# Reading a minibinder interface on an SGNH hydrolase-type esterase

The surface covered by the binder was built mostly from loops, with a few helical residues among them, and it mixed charged, polar and hydrophobic side chains. It belonged to an SGNH hydrolase-type esterase domain-containing protein from Fructilactobacillus fructivorans. The binder was a helical miniprotein of 64 residues.

Target sequence: MKPINEDNIILLGDSLTRGFDGERDLVYNWPYYLGQFLPFKSITNAGQNAGTITGNCELDLTYQVDHHDFKNYELATIFYGTNDFAHRYETLEVVGRMLDQNIKQIKAENPSIMILGILPLNRFDGGSDNYNVEGLAHYTFGQLLDRLIKIYHQNNINVLNWRKVAPTLVDNSNYQTRLNDHRLHPNSSTYKMMAKIIAEFIQKNVNQKEP

Starting binder: MRRELDELERKILRLSPEVRRAVREILAEGREDWIAAVRQVLERNGVAHLFTEEEIAFMDWYFD

The two are predicted to dock like this:
């Protein structure tokens, strides 16, 4: 089994990867704590505030995929979708197609890279779990999660599902204390809890892939 | 979009902490009328002239 201390990893995502808390980009975010929990050679935080799957600017998944050299990394995580739900008008079919295309682009650039998905964290606009709330393109948050899972599974990519592995991390009873903006963005302590769960998810997947 | 967010950020950072908090609280409420509510807060505080209508409508992007 190859130790991970020689692995360079890249973390693609939006504000929840960059470490925004609704007011500022935190130093003590889940990528920071991930590096304390797992001894990777390097961690590149490629999170961009407001980043989307479907957009076409430098904040978005496609641009980031086009502007990183994936031959430099052994592992990439993909953690997008909440801003597509909240701010974009593309259909779920387009969201899914664009996620699929970018996954395939990364694999084409580096066939040996491990790609892991991370689903959007729960959001609480209006004071309750938005799982059944419709976004701008008239799909619900839950329908987004289901589509992202489908695309990851079609590409043989394991995906972290917060609602399954950590249903009490952020829920109706605790969101006001765990989300700094009381709706979407974690505080630092919640980012640390996220990092521990992500570290366990990564380690499980690295161990399962080793012969 | 990066440029638009950077321009909006510069204007938002000129707001008092109290005004910025009021805007964030409106966004957390999930109101359909949040643009009008944000405009009203900015008007009450004498700072609405700093923003175009398009910039006010873009504030939810900035805070996400």
């Amino acid at each position: 089994m190859k130790p991970i201390n020689e692995d360079n990893i890249i973390l693609l995502g939006d504000s929840l990867t960059r470490g925004f808390d609704g007011e500022r980009d935190l130093v003590y975010n889940w990528p920071y704590y991930l590096g304390q929990f797992l001894p990777f050679k390097s961690i590149t935080n490629a999170g961009q505030n407001a980043g989307t799957i479907t957009g076409n600017c430098e904040l978005d998944l496609t641009y980031q995929v086009d502007h990183h050299d994936f031959k430099n990394y052994e592992l990439a995580t993909i953690f997008y979708g909440t801003n597509d739900f909240a701010h974009r008008y593309e259909t779920l079919e387009v969201v899914g197609r664009m996620l699929d295309q970018n996954i395939k682009q990364i694999k084409a650039e580096n066939p040996s890279i491990m790609i892991l998905g991370i689903l959007p964290l729960n959001r609480f606009d209006g004071g309750s779990d938005n799982y059944n709330v419709e976004g701008l393109a008239h799909y619900t948050f839950g329908q987004l999660l289901d589509r992202l899972i489908k695309i990851y599974h079609q590409n043989n990519i394991n995906v972290l599902n917060w609602r399954k592995v950590a249903p009490t991390l952020v829920d109706n009873s605790n969101y006001q204390t765990r989300l700094n903006d009381h709706r979407l963005h974690p505080n630092s302590s919640t980012y640390k809890m996220m990092a521990k769960i992500i570290a366990e998810f990564i380690q499980k997947n690295v161990n399962q892939k080793e012969p | 979009m990066r440029r638009e967010l950077d321009e909006l950020e510069r204007k938002i950072l000129r707001l008092s902490p109290e005004v910025r908090r009021a805007v964030r609280e409106i966004l957390a409420e999930g109101r359909e009328d949040w643009i009008a509510a944000v405009r009203q807060v900015l008007e009450r505080n004498g700072v609405a002239h700093l923003f175009t209508e398009e910039e006010i409508a873009f504030m939810d992007w900035y805070f996400d």

All structures and binding outcomes described here came from computation, and none from experiment. Each step edited the parent, meaning the best design up to that point, and was compared with it.

## Step 1: A28→E

A28→E, in the binder's second helix, was predicted to be severely damaging. The alanine had packed against target R183 while its backbone hydrogen-bonded to the backbone of target G126. With glutamate, no reliable bound arrangement emerged. An acid near an arginine can look attractive, but this close approach probably left too little room for it. The parent was kept.

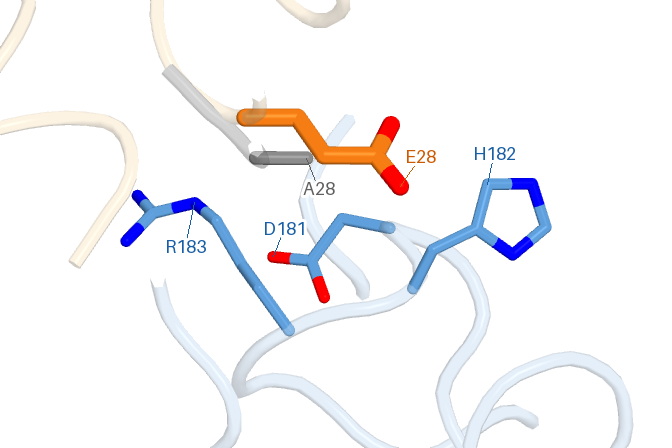
A28→E near target D181, H182 and R183, with the old side chain gray, the new one orange and target residues blue. The close-ups each come from a single predicted structure, whose polar contacts are dashed; a bond that most other predictions lack is treated as absent in the text.

## Step 2: R2→S and D64→L

Together, R2→S and D64→L were predicted to be highly damaging. R2, in the first helix, had hydrogen-bonded to target Q48 and rested on E58 and L59. The C-terminal D64 had formed salt bridges with target R123 and R183, hydrogen-bonded to H87, and packed on H87 and L184, while its backbone bonded to S15 and H185.

The variant could not be placed with confidence and was dropped. Serine lacks arginine's reach and leucine lacks aspartate's charge, so either edit could have been responsible.

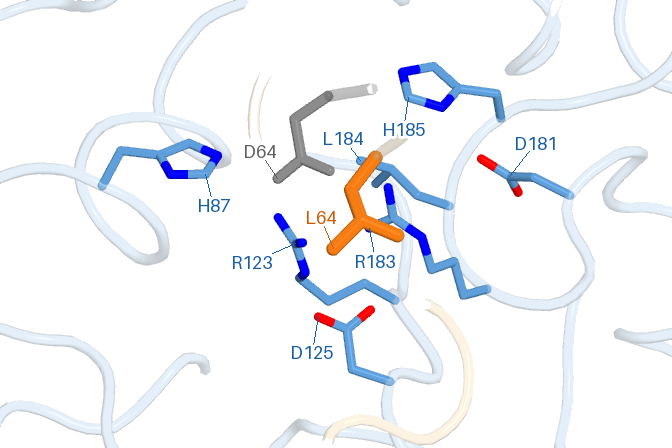
D64→L laid onto the parent's pose, with target H87, R123, R183, L184 and H185 among the residues drawn.

## Step 3: A28→V

The prediction for A28→V was again severely damaging. Alanine's contacts with target G126 and R183 gave way to an uncertain pose, and the edit was discarded. Valine is uncharged, so charge could not explain both substitutions here. Extra bulk was the likelier common cause, although valine's branched side chain is also less suited to a helix.

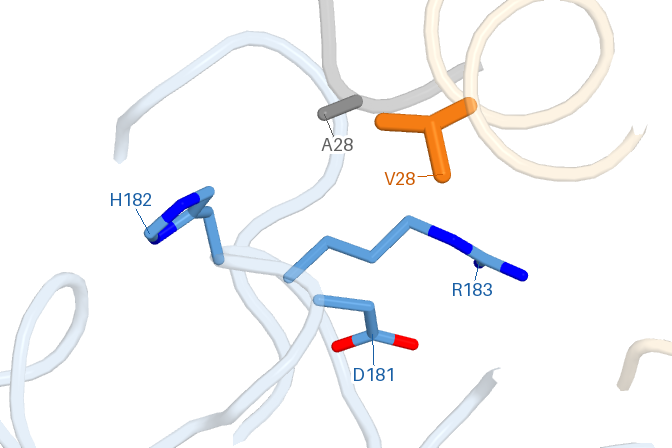
A28→V beside target D181, H182 and R183.

## Step 4: R20→M

R20→M, in the second helix, was predicted to be very damaging. The arginine had only grazed target E23, yet the methionine variant had no dependable pose. So faint a contact did not explain so large an effect. The parent stayed.

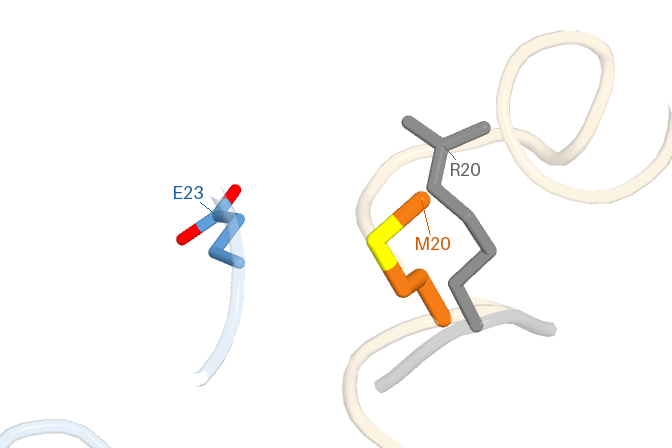
R20→M with target E23.

## Step 5: R24→S and D60→E

Combining R24→S with D60→E was predicted to be strongly damaging. R24, in the second helix, had made a salt bridge with target E23, and binder D60, in the fourth, had packed on target H87. No convincing complex formed, and neither edit was kept. Serine cannot supply that salt bridge, but the longer glutamate might also have fitted poorly against H87.

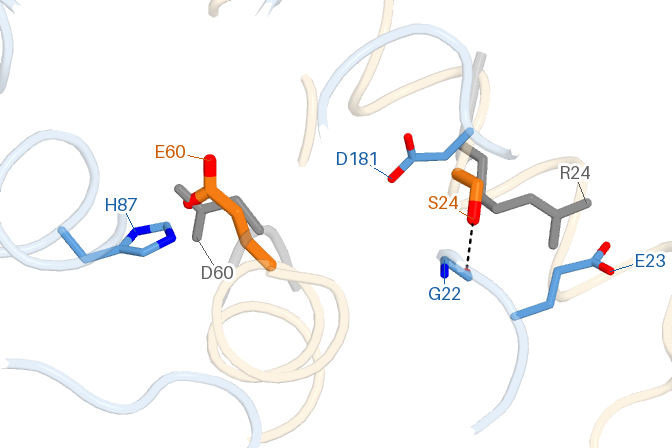
R24→S and D60→E with target G22, E23, H87 and D181.

## Step 6: R20→K

Though chemically conservative, R20→K was predicted to be severely damaging. Arginine's glancing contact with target E23 was replaced by no trustworthy pose at all, so arginine stayed. Lysine keeps the positive charge, which therefore was not enough. Arginine's shape or hydrogen bonding may have mattered, but the contacts did not show how.

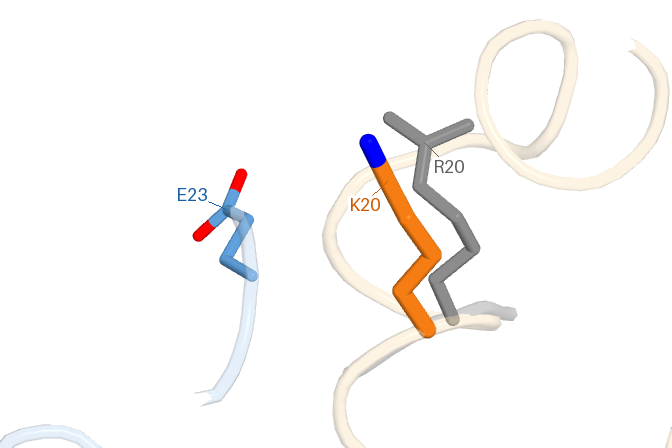
R20→K with target E23.

## Step 7: R20→W and D64→N

The pair R20→W and D64→N was predicted to be highly damaging. The parent's light touch on target E23 and its network around D64 had no reliable counterpart in the variant, which was set aside. Asparagine resembles aspartate in shape, but its neutral side chain cannot form salt bridges with target R123 and R183. Still, replacing R20 alone had already been costly, so this step did not isolate the role of that charge.

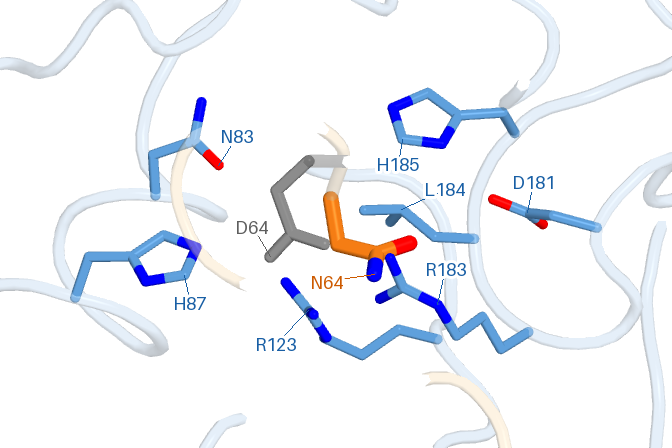
D64→N laid onto the parent's pose, near target N83, H87, R123, R183 and H185.

## Step 8: L27→N and F63→M

A strongly damaging result was predicted for L27→N with F63→M. L27, in the second helix, had just brushed target R183, and F63, in the fourth, had hydrogen-bonded to it through the backbone. The variant's position on the target was unresolved, and it was dropped. Methionine retains the same backbone, so these contacts offered little explanation. Losing the leucine or the aromatic ring may have disturbed the binder's own packing.

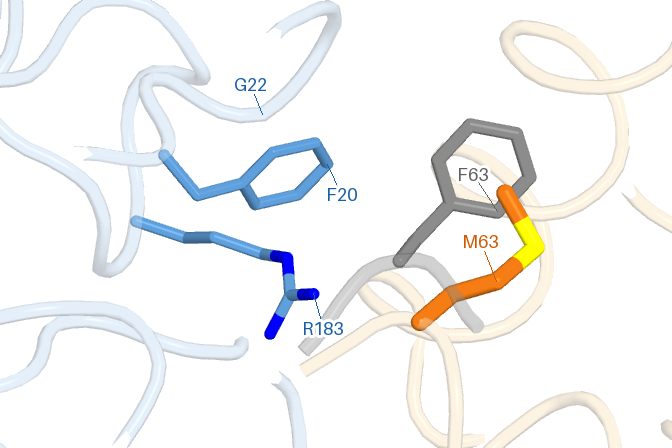
F63→M near target F20, G22 and R183.

## Step 9: R2→K and E29→Q

R2→K with E29→Q was predicted to be advantageous. Lysine kept arginine's packing on target E58 and L59 but lost the hydrogen bond to Q48, which thus appeared dispensable. At position 29, in the second helix, glutamine skimmed target G126 just as glutamate had.

No new contact accounted for the gain. Removing a negative charge near target D125 might have helped, but neither edit was tested alone. Both entered the new parent.

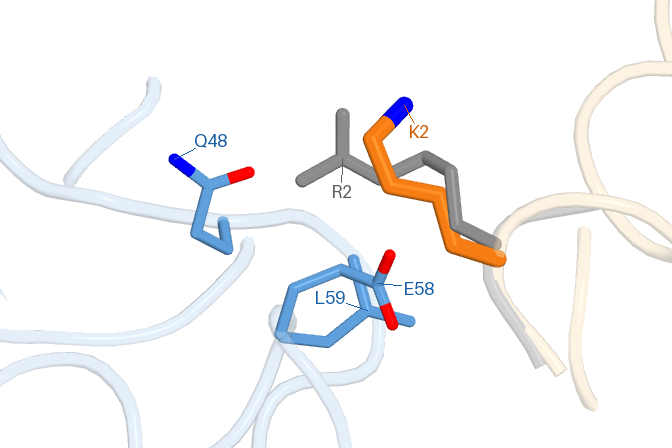
R2→K with target Q48, E58 and L59.

## Step 10: K2→V and L5→A

Making K2→V and L5→A together was predicted to be very damaging. K2 had lain against target E58 and L59, and L5, in the same helix, had lightly touched A50 and L59. The variant found no clear pose and was not retained. Both edits shortened side chains facing the same patch, perhaps leaving the first helix unable to reach it.

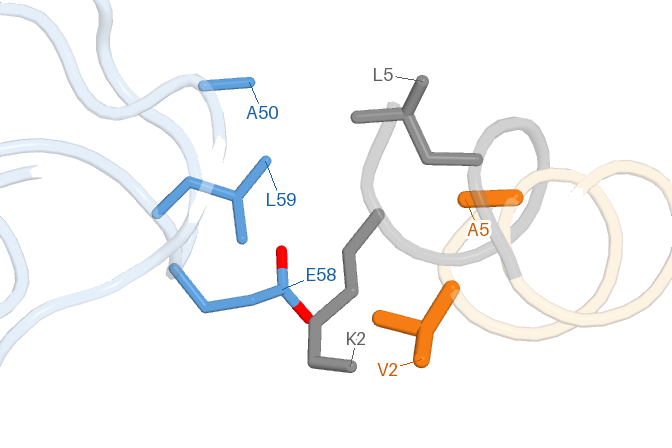
K2→V and L5→A laid onto the parent's pose, with target A50, E58 and L59.

## Step 11: F63→Y

On its own, F63→Y was predicted to be advantageous. Tyrosine preserved phenylalanine's backbone hydrogen bond to target R183 and gained no steady contact. Its hydroxyl may have suited a partly exposed position near the target's F20 and G22 loop, though the contacts left the improvement unexplained. Y63 was carried forward alongside K2 and Q29.

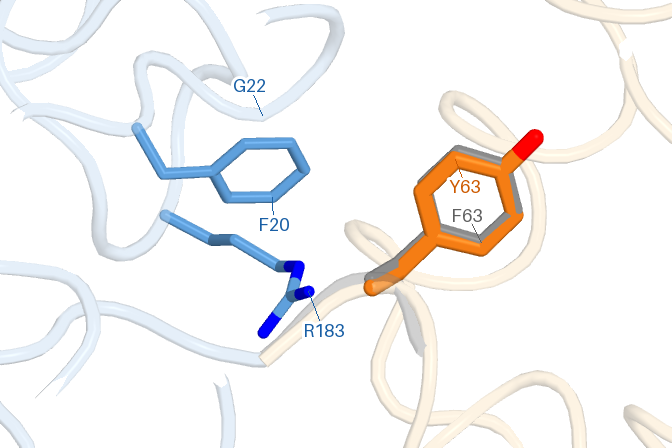
F63→Y near target F20, G22 and R183.

## Step 12: R10→P and I35→P

R10→P and I35→P were predicted to be tolerated, leaving the design about level with the parent. These positions, in the first and third helices, made no lasting target contact before or after. Elsewhere, binder M1 lost its packing on target L59, and the D64 backbone exchanged its hydrogen bond to target H185 for one to the backbone of A50.

Proline usually disrupts helices, so this neutral prediction was weak evidence that the fold would be unharmed. The parent was unchanged.

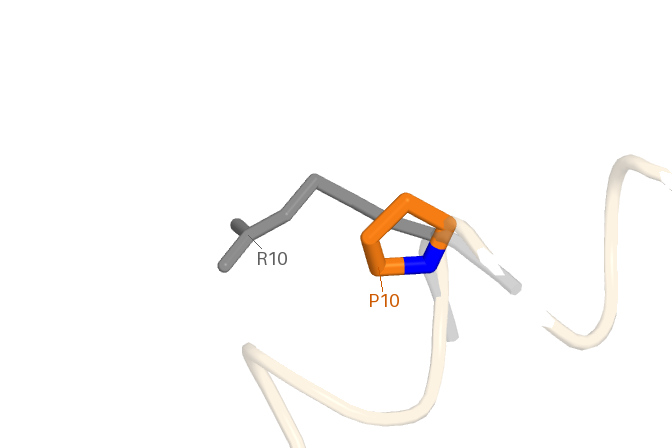
R10→P, with no target residue close enough to be drawn.

## Step 13: L5→F and A28→H

For L5→F with A28→H, the predicted effect was severely damaging. L5 had sat at the edge of target A50 and L59, and A28 against G126 and R183. With both enlarged, the binder could not be reliably positioned, and the pair was rejected. Histidine fitted the pattern of apparent crowding at position 28, although the phenylalanine could have contributed.

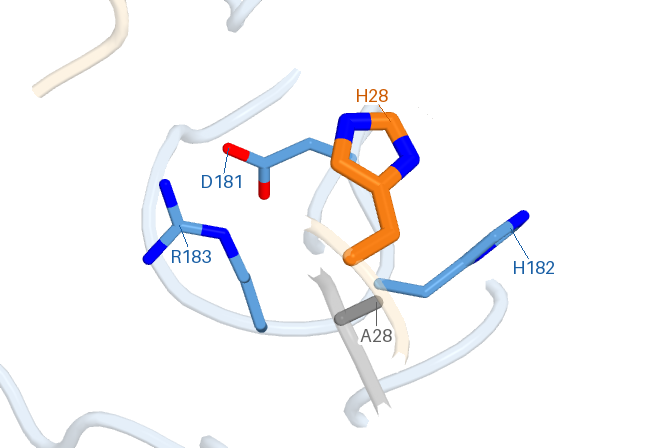
A28→H beside target D181, H182 and R183.

## Step 14: K2→Y and D60→K

K2→Y and D60→K were jointly predicted to be highly damaging. The parent had packed K2 on target E58 and L59 and its own D60 on target H87, whereas the variant had no credible pose. Tyrosine removed a positive charge beside an acidic residue, and lysine put one near a basic part of the target. Either might have hurt, and neither was kept.

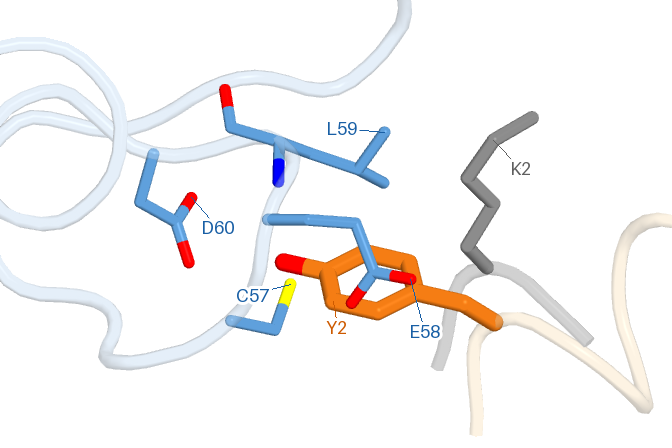
K2→Y laid onto the parent's pose, with the target's C57, E58, L59 and D60.

## Step 15: Y63→W and D64→G

Y63→W with D64→G was predicted to be damaging, though less so than the earlier losses. Tryptophan kept the backbone hydrogen bond to target R183, added packing on F20 and G22, and hydrogen-bonded to the G22 backbone. Glycine bonded through its backbone to target H87 and R123, but lost aspartate's salt bridges, its packing, and the bonds to S15 and H185.

The larger ring's new contacts probably could not offset those losses, although tryptophan was never tested alone. The parent stood.

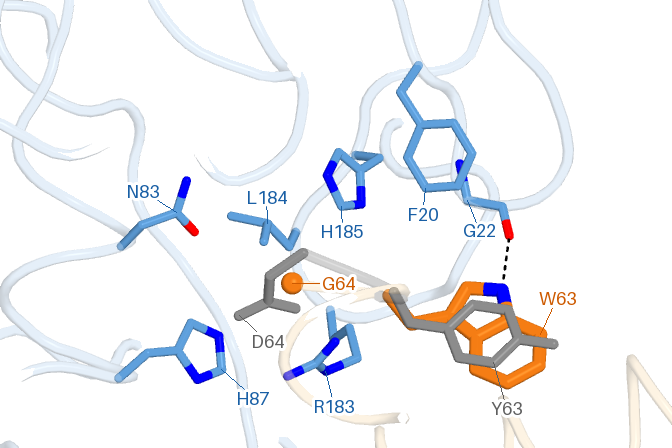
Y63→W and D64→G with target F20, G22, N83, H87, R183, L184 and H185.

## The best design

The best design came from step 11 and carried R2→K, E29→Q and F63→Y. It was predicted to bind far better than the starting design, with a confidently modelled interface.

Final binder: MKRELDELERKILRLSPEVRRAVREILAQGREDWIAAVRQVLERNGVAHLFTEEEIAFMDWYYD

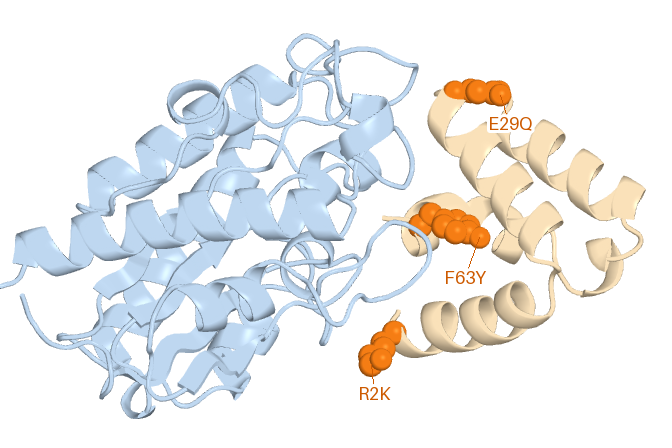
The whole final complex, with the target pale blue, the binder pale orange and the side chains that differ from the start as orange spheres.

## What this target wants from a binder

The predictions favored an aspartate at the binder's C-terminal position 64, pairing with target R123 and R183 and hydrogen-bonding to S15, H87 and H185. Every design that replaced it fared worse, though each also carried another edit. Nearby, tyrosine was preferred to phenylalanine at 63, and binder D60 packed on target H87. Binder W61 covered target A50, T52, H87 and R88, but was never varied.

In the second helix, the predictions favored a small alanine at 28 against target G126 and R183, and arginines at 20 and 24 facing E23. At position 2 they favored a long, basic side chain over target E58 and L59, with lysine doing best in company with Q29.

The changes to avoid, on these predictions, were added bulk at 28, loss of the acid at 64, and replacement of R20, where even lysine was costly despite how little that residue touched the target.